# Side-chain swaps in a minibinder against a toxin-antitoxin translational repressor

An arginine on a strand of the target meets two parts of the binder at once: its backbone hydrogen-bonds to the binder's N-terminal loop, while its side chain forms a salt bridge with the binder's second helix. The target is the cytotoxic translational repressor of a toxin-antitoxin stability system from Pseudomonadota, and the binder is a 63-residue miniprotein.

Target sequence: MTVVGAGGVTILTIKRTERFKKDYRKLKPDLQHKTDQKLTSLLQNPRPPGLVFEKLKGYTRPDIYTIHITGNYKVALLIDGTTAILRRVADHNEIDRAP

Starting binder sequence: DDDSESEIIPGGNLSMSEQLDEILKQAQKVIDDYEKNSKKINESTFDDLILMIRLARIKFFGQ

Folding the sequences together gives this model.
């Protein structure tokens, strides 16, 4: 699976789905903090180096993007204009199976 | 301008005073919902306020 980068996409705002909030509450506090840090990075313009923000290949209508929280955890999101709509936060296998 | 279940969490390159103003606006929304909805707090609107505060802390203090 080839992952297409999302460079050049500007994110000014975030919305969270109820599923994302549920996923987030299950995370250990350290992962919650790392998730918050990555969300802050997603909102910077320009975004800091090292934030992995990629389009997940194989999904259209809508396109699905991910950001990496750790080597094992990702956030799946949709983009609507300059709004990131956060769908899930989970380990990478779960995100790849059901983003 | 669109009303949604999840609120917009402002980002970008806002100054501290601008970020705090957005937080105040969201807090006012919590109060307004409480007064309009039979004295019940809208949990989603409140959760958005909490997230805005957490992200502001990270942005300005390197939490």

The arginine is target Arg16. In the starting design, the binder's loop follows the target from Leu12 to Arg16, and helix 2 extends from Arg16 to the target helix carrying Asp36, Gln37 and Thr40. The structures and binding effects described here may be plausible, but all are computed and none is measured.

## L51E

The swap L51E, in helix 2, is predicted to be strongly deleterious relative to the starting design. Binder Leu51 rests against target Arg16, and with glutamate the binder can no longer be placed reliably. Although glutamate could in principle pair with arginine, the cost of burying a charge probably outweighs any attraction. Leucine stays.

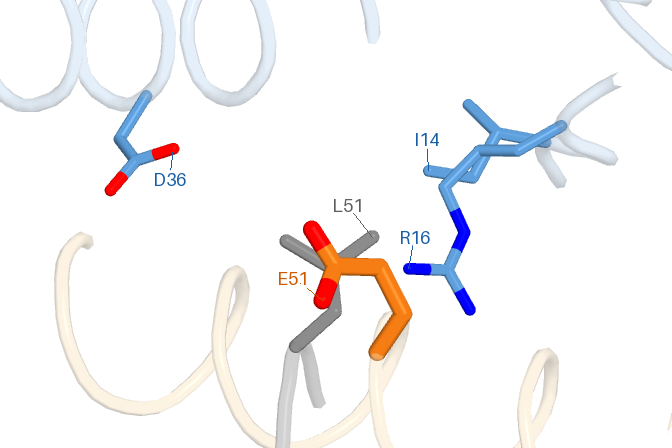
L51E, with the old side chain in gray, the new one in orange, and target Ile14, Arg16 and Asp36 in blue. In every panel, a dashed line is a polar contact in that particular model; the text counts only contacts that most of the models share.

## K59H

With K59H, near the end of helix 2, the modelled interface deteriorates. Binder Lys59 only grazes target Thr40, yet the histidine candidate has no well-defined binding mode. So faint a contact does not explain the loss. Lysine is retained.

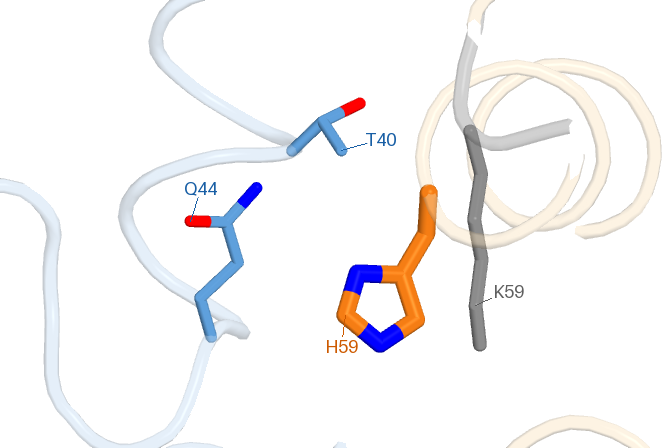
K59H beside target Thr40 and Gln44.

## E5I

In the N-terminal loop, E5I is predicted to be beneficial. Binder Glu5 has no lasting contact with the target, whereas isoleucine lies against target Lys15. The methylene groups of a lysine offer a nonpolar surface, and covering it plausibly helps secure the loop. This candidate becomes the best design so far.

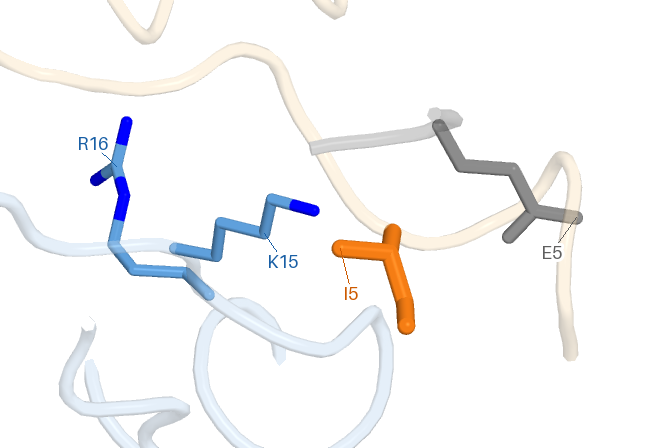
E5I with target Lys15 and Arg16.

## S4R and K39G

Together, the loop swaps S4R and K39G are predicted to be highly beneficial. Binder Ser4 only brushes target Arg16 and Glu18, but arginine lies along Glu18, bonds to it backbone to backbone and forms a salt bridge with it. Binder Asp2 also gains main-chain hydrogen bonds to target Glu18 and Arg19 and leans on Arg19, while binder Asn13 loses its bond to the backbone of target Asn45.

Binder position 39 has no persistent target contact before or after. Arg4 is therefore the likelier contributor, though this candidate does not separate the two. Both swaps are carried forward.

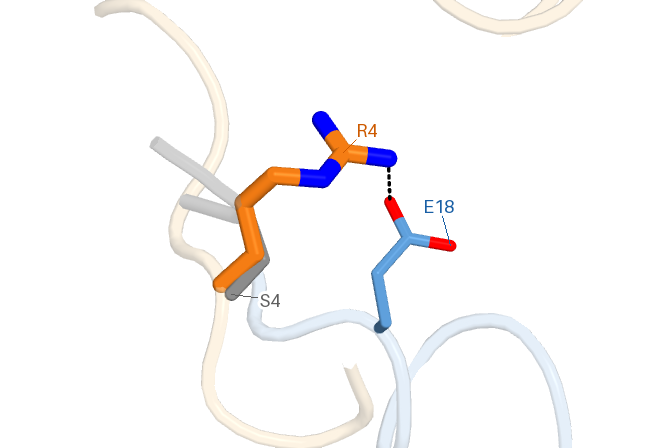
S4R next to target Glu18.

## N13H and R54M

The modelled interface deteriorates sharply when N13H in the loop is combined with R54M in helix 2. Binder Asn13 touches target Leu12 and hydrogen-bonds to Asn45, while binder Arg54 hydrogen-bonds to target Tyr24 and forms a salt bridge with Asp36. The new candidate yields no dependable pose. Methionine can make neither of the arginine's polar interactions, but the histidine may share the blame. Neither swap is kept.

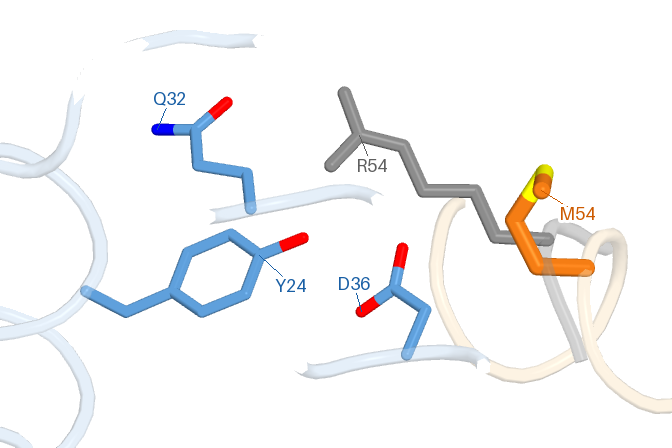
R54M among target Tyr24, Gln32 and Asp36.

## R4D

The charge reversal R4D is predicted to be harmful. Aspartate preserves the backbone bond and packing with target Glu18, but like charges now sit where the salt bridge was. Binder Asp2 also loses its backbone bonds to target Glu18 and Arg19, suggesting that repulsion loosens the tip of the loop. Arg4 remains.

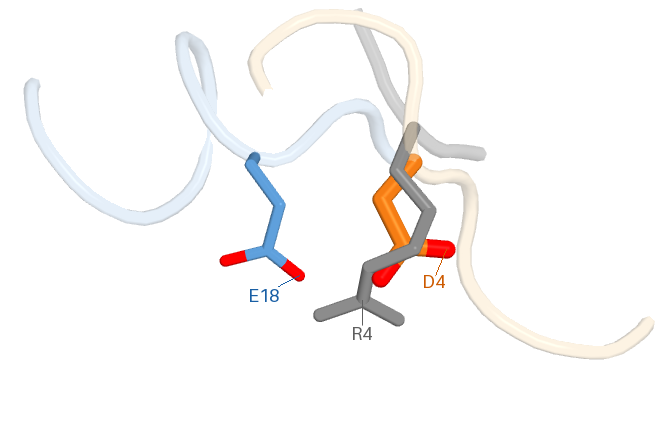
R4D next to target Glu18.

## I58H

In helix 2, I58H is predicted to be strongly deleterious. Binder Ile58 nestles among target His33, Asp36, Gln37 and Thr40, whereas histidine meets only Gln37 and Thr40. Its flat, polar ring probably fits this surface less well than a branched aliphatic group. Elsewhere, binder Asp47 trades its salt bridge with target Arg16 for one with Arg25, and binder Ser44 gains a hydrogen bond to target Lys21. The swap is dropped.

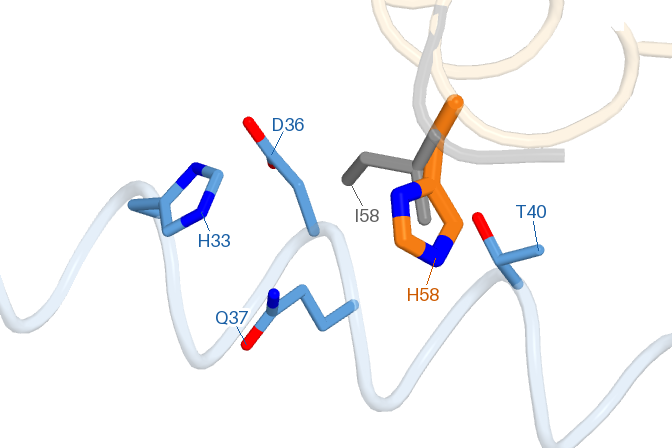
I58H with target His33, Asp36, Gln37 and Thr40.

## D2A and I58V

Pairing D2A with I58V is predicted to be deleterious. Alanine keeps the backbone bonds to target Glu18 and Arg19, but gives up the aspartate's packing against Arg19 and its salt bridges with Arg19 and Lys22. Valine, a carbon smaller than isoleucine, no longer reaches target His33 or Asp36. Either loss could account for the result, which comes despite an added bond from binder Ser44 to target Lys21. Neither swap is adopted.

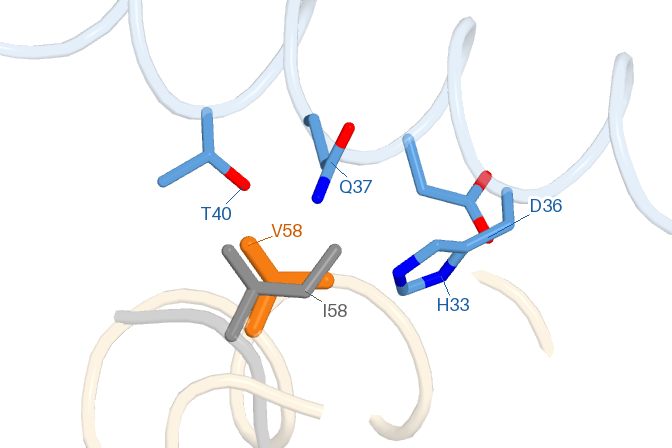
I58V with target His33, Asp36, Gln37 and Thr40.

## I58N

With I58N, the modelled interface deteriorates greatly. Asparagine hydrogen-bonds to target Thr40 and the backbone of Asp36, but of isoleucine's broad packing only the contact with Thr40 survives. Binder Leu55 shifts from target Asp36 to Leu39 and Thr40, and binder Asp47 loses its salt bridge with target Arg16. Hydrogen bonds appear to be a poor exchange for nonpolar coverage here, and Ile58 stays.

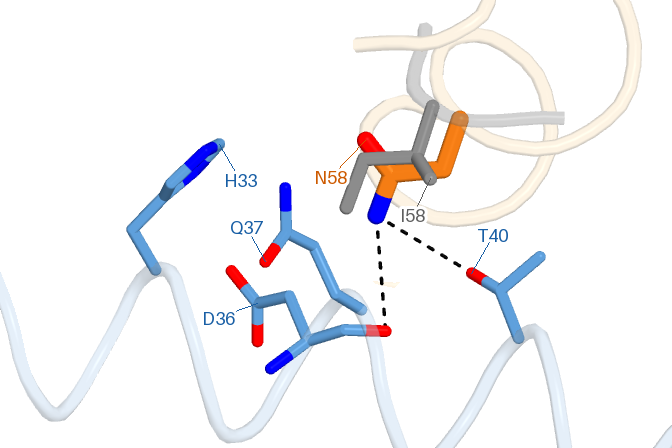
I58N with target His33, Asp36, Gln37 and Thr40.

## I9K

The loop swap I9K is predicted to be very harmful. Binder Ile9 sits against target Ile14 and pairs with its backbone, whereas lysine merely skims target Thr13. The neighbouring residues rearrange: binder Ser6 leaves the backbone of target Arg16 for Lys21, and binder Glu7 takes over from Ile8 against target Thr13 and Lys15. A hydrophobic, β-branched residue probably keeps the loop in register with the target strand. Isoleucine is retained.

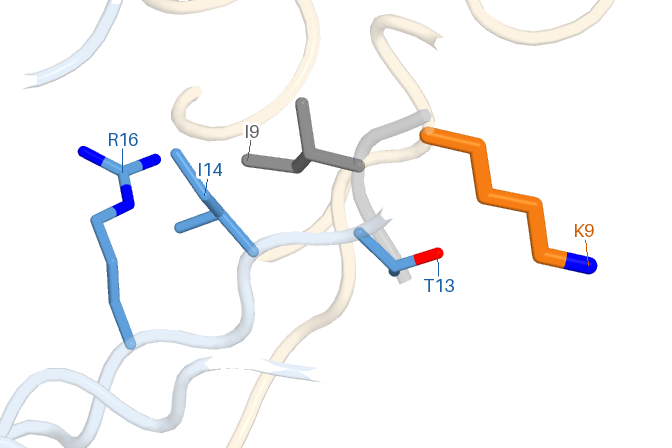
I9K near target Thr13, Ile14 and Arg16.

## D48E

Lengthening an acidic side chain of helix 2 through D48E is predicted to be deleterious. Glutamate forms salt bridges with target Arg16 and Lys21 just as aspartate does, but binder Asp47 loses its own bridge to Arg16. The extra methylene may disturb how the adjacent acids share the arginine. The best design so far is unchanged.

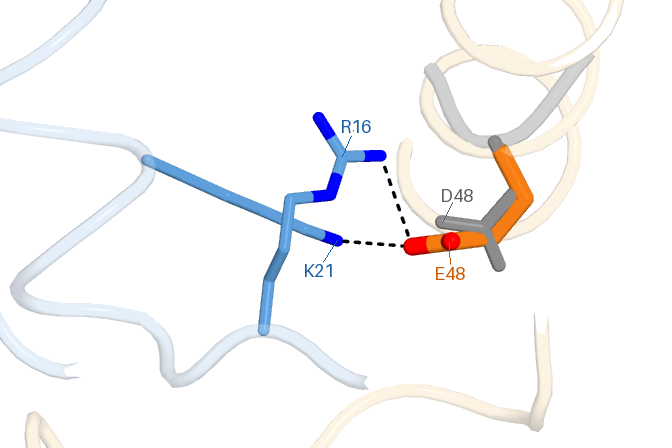
D48E with target Arg16 and Lys21.

## Q63R

At the binder's C-terminus, Q63R is predicted to be harmful. Both side chains make only glancing contact with target His33, so the local contacts offer no explanation. Farther away, binder Asp47 switches from target Arg16 to Arg25, though the link to this swap is unclear. Gln63 stays.

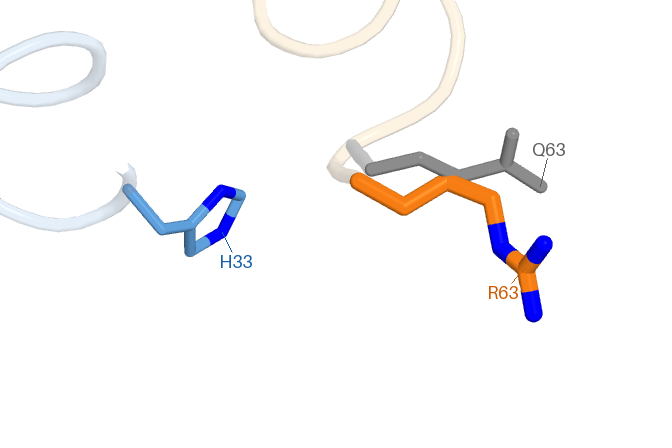
Q63R near target His33.

## L55S

L55S, in helix 2, is predicted to be severely deleterious. Binder Leu55 presses against target Asp36, and with serine no convincing complex emerges. A small hydroxyl-bearing side chain presumably leaves a gap between the binder and target helices. The swap is discarded.

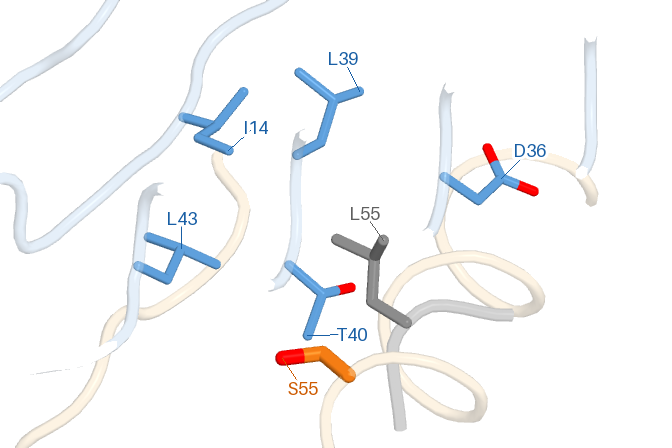
L55S with target Ile14, Asp36, Leu39, Thr40 and Leu43.

## I8P

With I8P in the loop, the modelled interface improves. Binder Ile8 contacts target Thr13 and Lys15, while proline keeps only Lys15, and binder Asp47 loses a backbone hydrogen bond to target Arg16. The contacts thus do not explain the gain. One possibility is that the proline ring restricts the loop to a shape suited to the target strand. Pro8 joins Arg4, Ile5 and Gly39 in the best design so far.

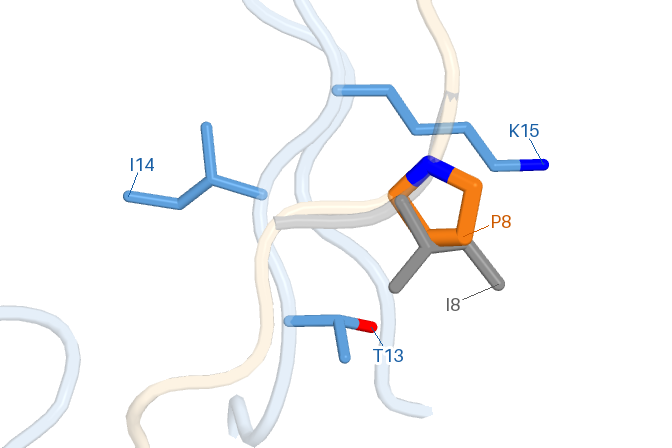
I8P alongside target Thr13, Ile14 and Lys15.

## P10M and D47T

The candidate carrying P10M in the loop and D47T in helix 2 is predicted to be highly deleterious. Binder Pro10 lightly touches target Leu12 and Thr13, whereas methionine reaches Leu43 and forms a backbone bond with Ile14. However, binder Gly11 loses its backbone bond to target Leu12, and binder Asn13 loses its contact with Leu12 and its bond to Asn45. Threonine, meanwhile, removes the salt bridge from position 47 to target Arg16. A displaced loop, the missing charge or both may be responsible. Neither swap is kept.

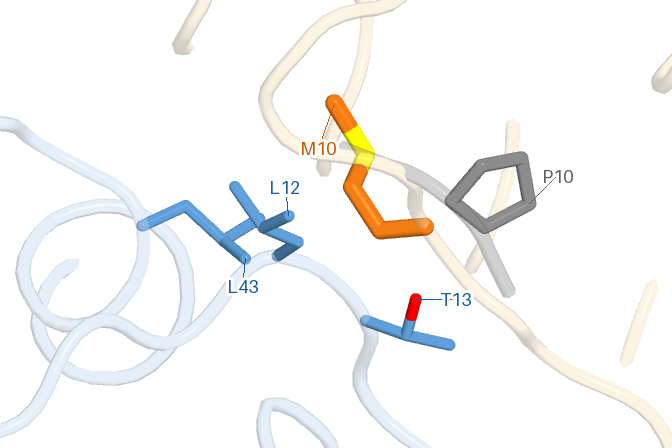
P10M with target Leu12, Thr13 and Leu43.

## L55Q

The modelled interface deteriorates markedly with L55Q. Glutamine abandons leucine's packing against target Asp36 and only skirts Leu39, Thr40 and Leu43. Binder Asn13 lets go of target Asn45, and binder Asp47 moves from target Arg16 to Arg25. Since glutamine is close to leucine in size, this result and the serine result together suggest that the position needs nonpolar character as well as bulk. Leu55 remains.

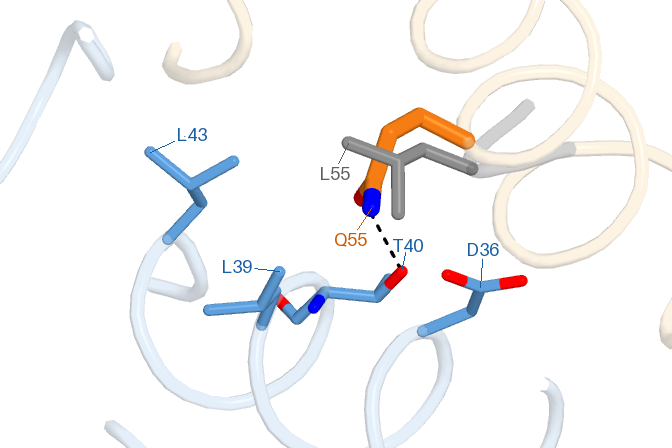
L55Q with target Asp36, Leu39, Thr40 and Leu43.

## R4N and K59Q

Combining R4N with K59Q is predicted to be very harmful. Asparagine retains the backbone bond and packing with target Glu18 but cannot form the salt bridge. As with R4D, binder Asp2 loses its backbone bonds to target Glu18 and Arg19. Gln59, like the lysine it replaces, hardly meets target Thr40. The contacts point to position 4, but the K59H result cautions against dismissing position 59. Both swaps are dropped.

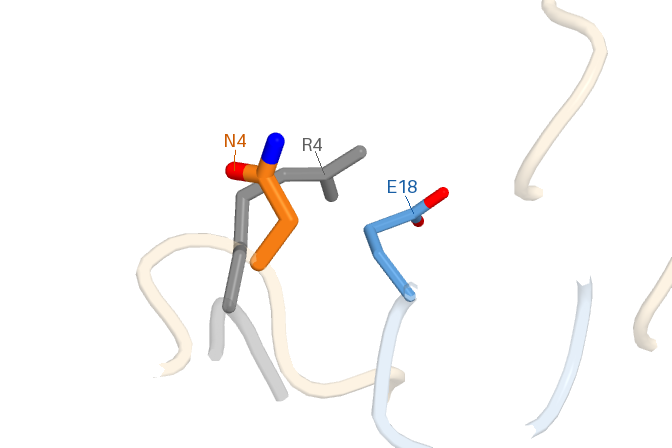
R4N next to target Glu18.

## D48N and L51F

In helix 2, D48N and L51F together are predicted to be neutral. Asparagine reduces the salt bridge with target Arg16 to a hydrogen bond, while phenylalanine keeps leucine's contact with Arg16 and extends to target Ile14 and Leu39. Wider nonpolar packing may offset the lost charge pairing, although neither swap is tested alone. The best design so far keeps Asp48 and Leu51.

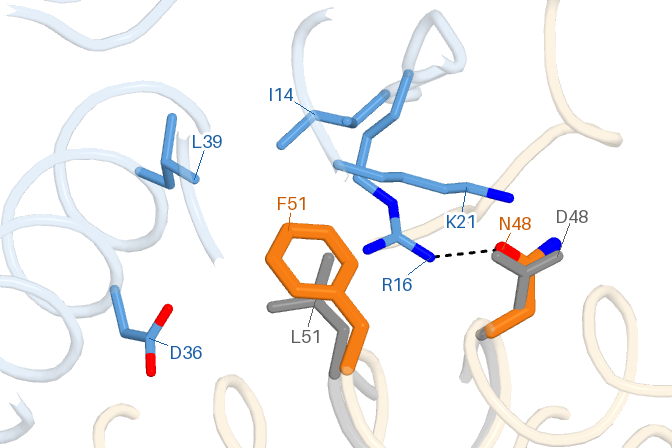
L51F and D48N with target Ile14, Arg16, Lys21, Asp36 and Leu39.

## D2Q and L55T

With D2Q and L55T, the modelled interface deteriorates steeply. Glutamine maintains the backbone bonds to target Glu18 and Arg19 and adds a hydrogen bond to Arg19, but forfeits the salt bridge with Lys22. Threonine loses leucine's contact with target Asp36 and scarcely reaches Thr40. The links from binder Asn13 to target Asn45 and the salt bridge from binder Asp47 to target Arg16 disappear, as they do with L55Q. That resemblance implicates position 55 without isolating it. Neither swap is adopted.

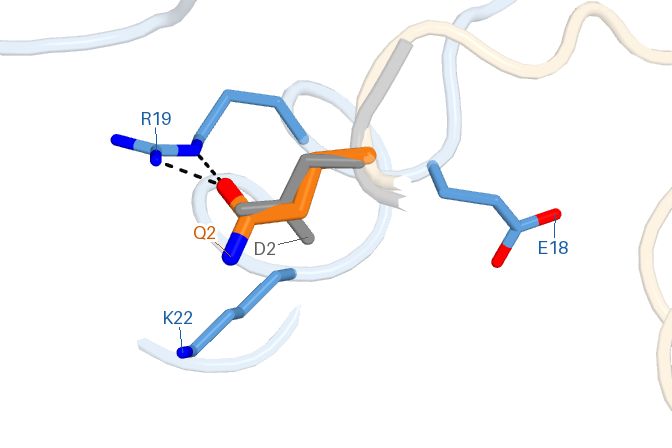
D2Q with target Glu18, Arg19 and Lys22.

## The design with S4R, E5I, I8P and K39G

The best design overall carries S4R, E5I, I8P and K39G, and its modelled interface is both confidently placed and greatly improved over the start.

Final binder sequence: DDDRISEPIPGGNLSMSEQLDEILKQAQKVIDDYEKNSGKINESTFDDLILMIRLARIKFFGQ

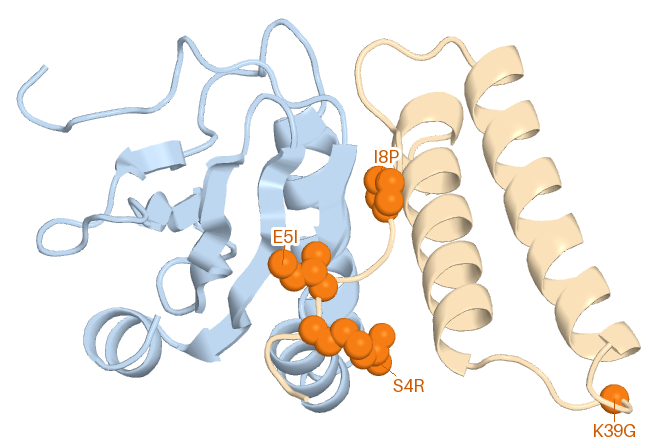
The final complex, with the target in pale blue, the binder in pale orange, and side chains that differ from the start as orange spheres.

## What the predictions favor for this target

Along the target's Leu12 to Arg19 stretch, the predictions favor an extended binder loop held by backbone hydrogen bonds, with side chains that support that pairing. Arginine at binder position 4 complements target Glu18, isoleucine at 5 covers target Lys15 and Ile85, and isoleucine at 9 appears to set the register at target Ile14. Proline is preferred to isoleucine at 8, perhaps for its rigidity. Binder Asp2 suits target Arg19 and Lys22, though it is changed only alongside other swaps.

On helix 2, the predictions favor nonpolar side chains flanked by complementary charges. Binder Leu51 covers target Arg16, Leu55 meets target Asp36, and Ile58 spans the target helix from His33 to Thr40. Phenylalanine at 51 is tolerated in combination with D48N. Binder Asp47 and Asp48 share target Arg16, and binder Arg54 links target Tyr24 and Asp36, although the evidence for positions 47 and 54 comes from paired swaps.

The predictions argue most strongly against polar or charged residues at binder positions 9, 51, 55 and 58, even where these add hydrogen bonds. They also disfavor an acid at 4 facing target Glu18 and a longer acid at 48. Histidine at 59 and arginine at 63 are best avoided too, so a position with little target contact is not necessarily free to change.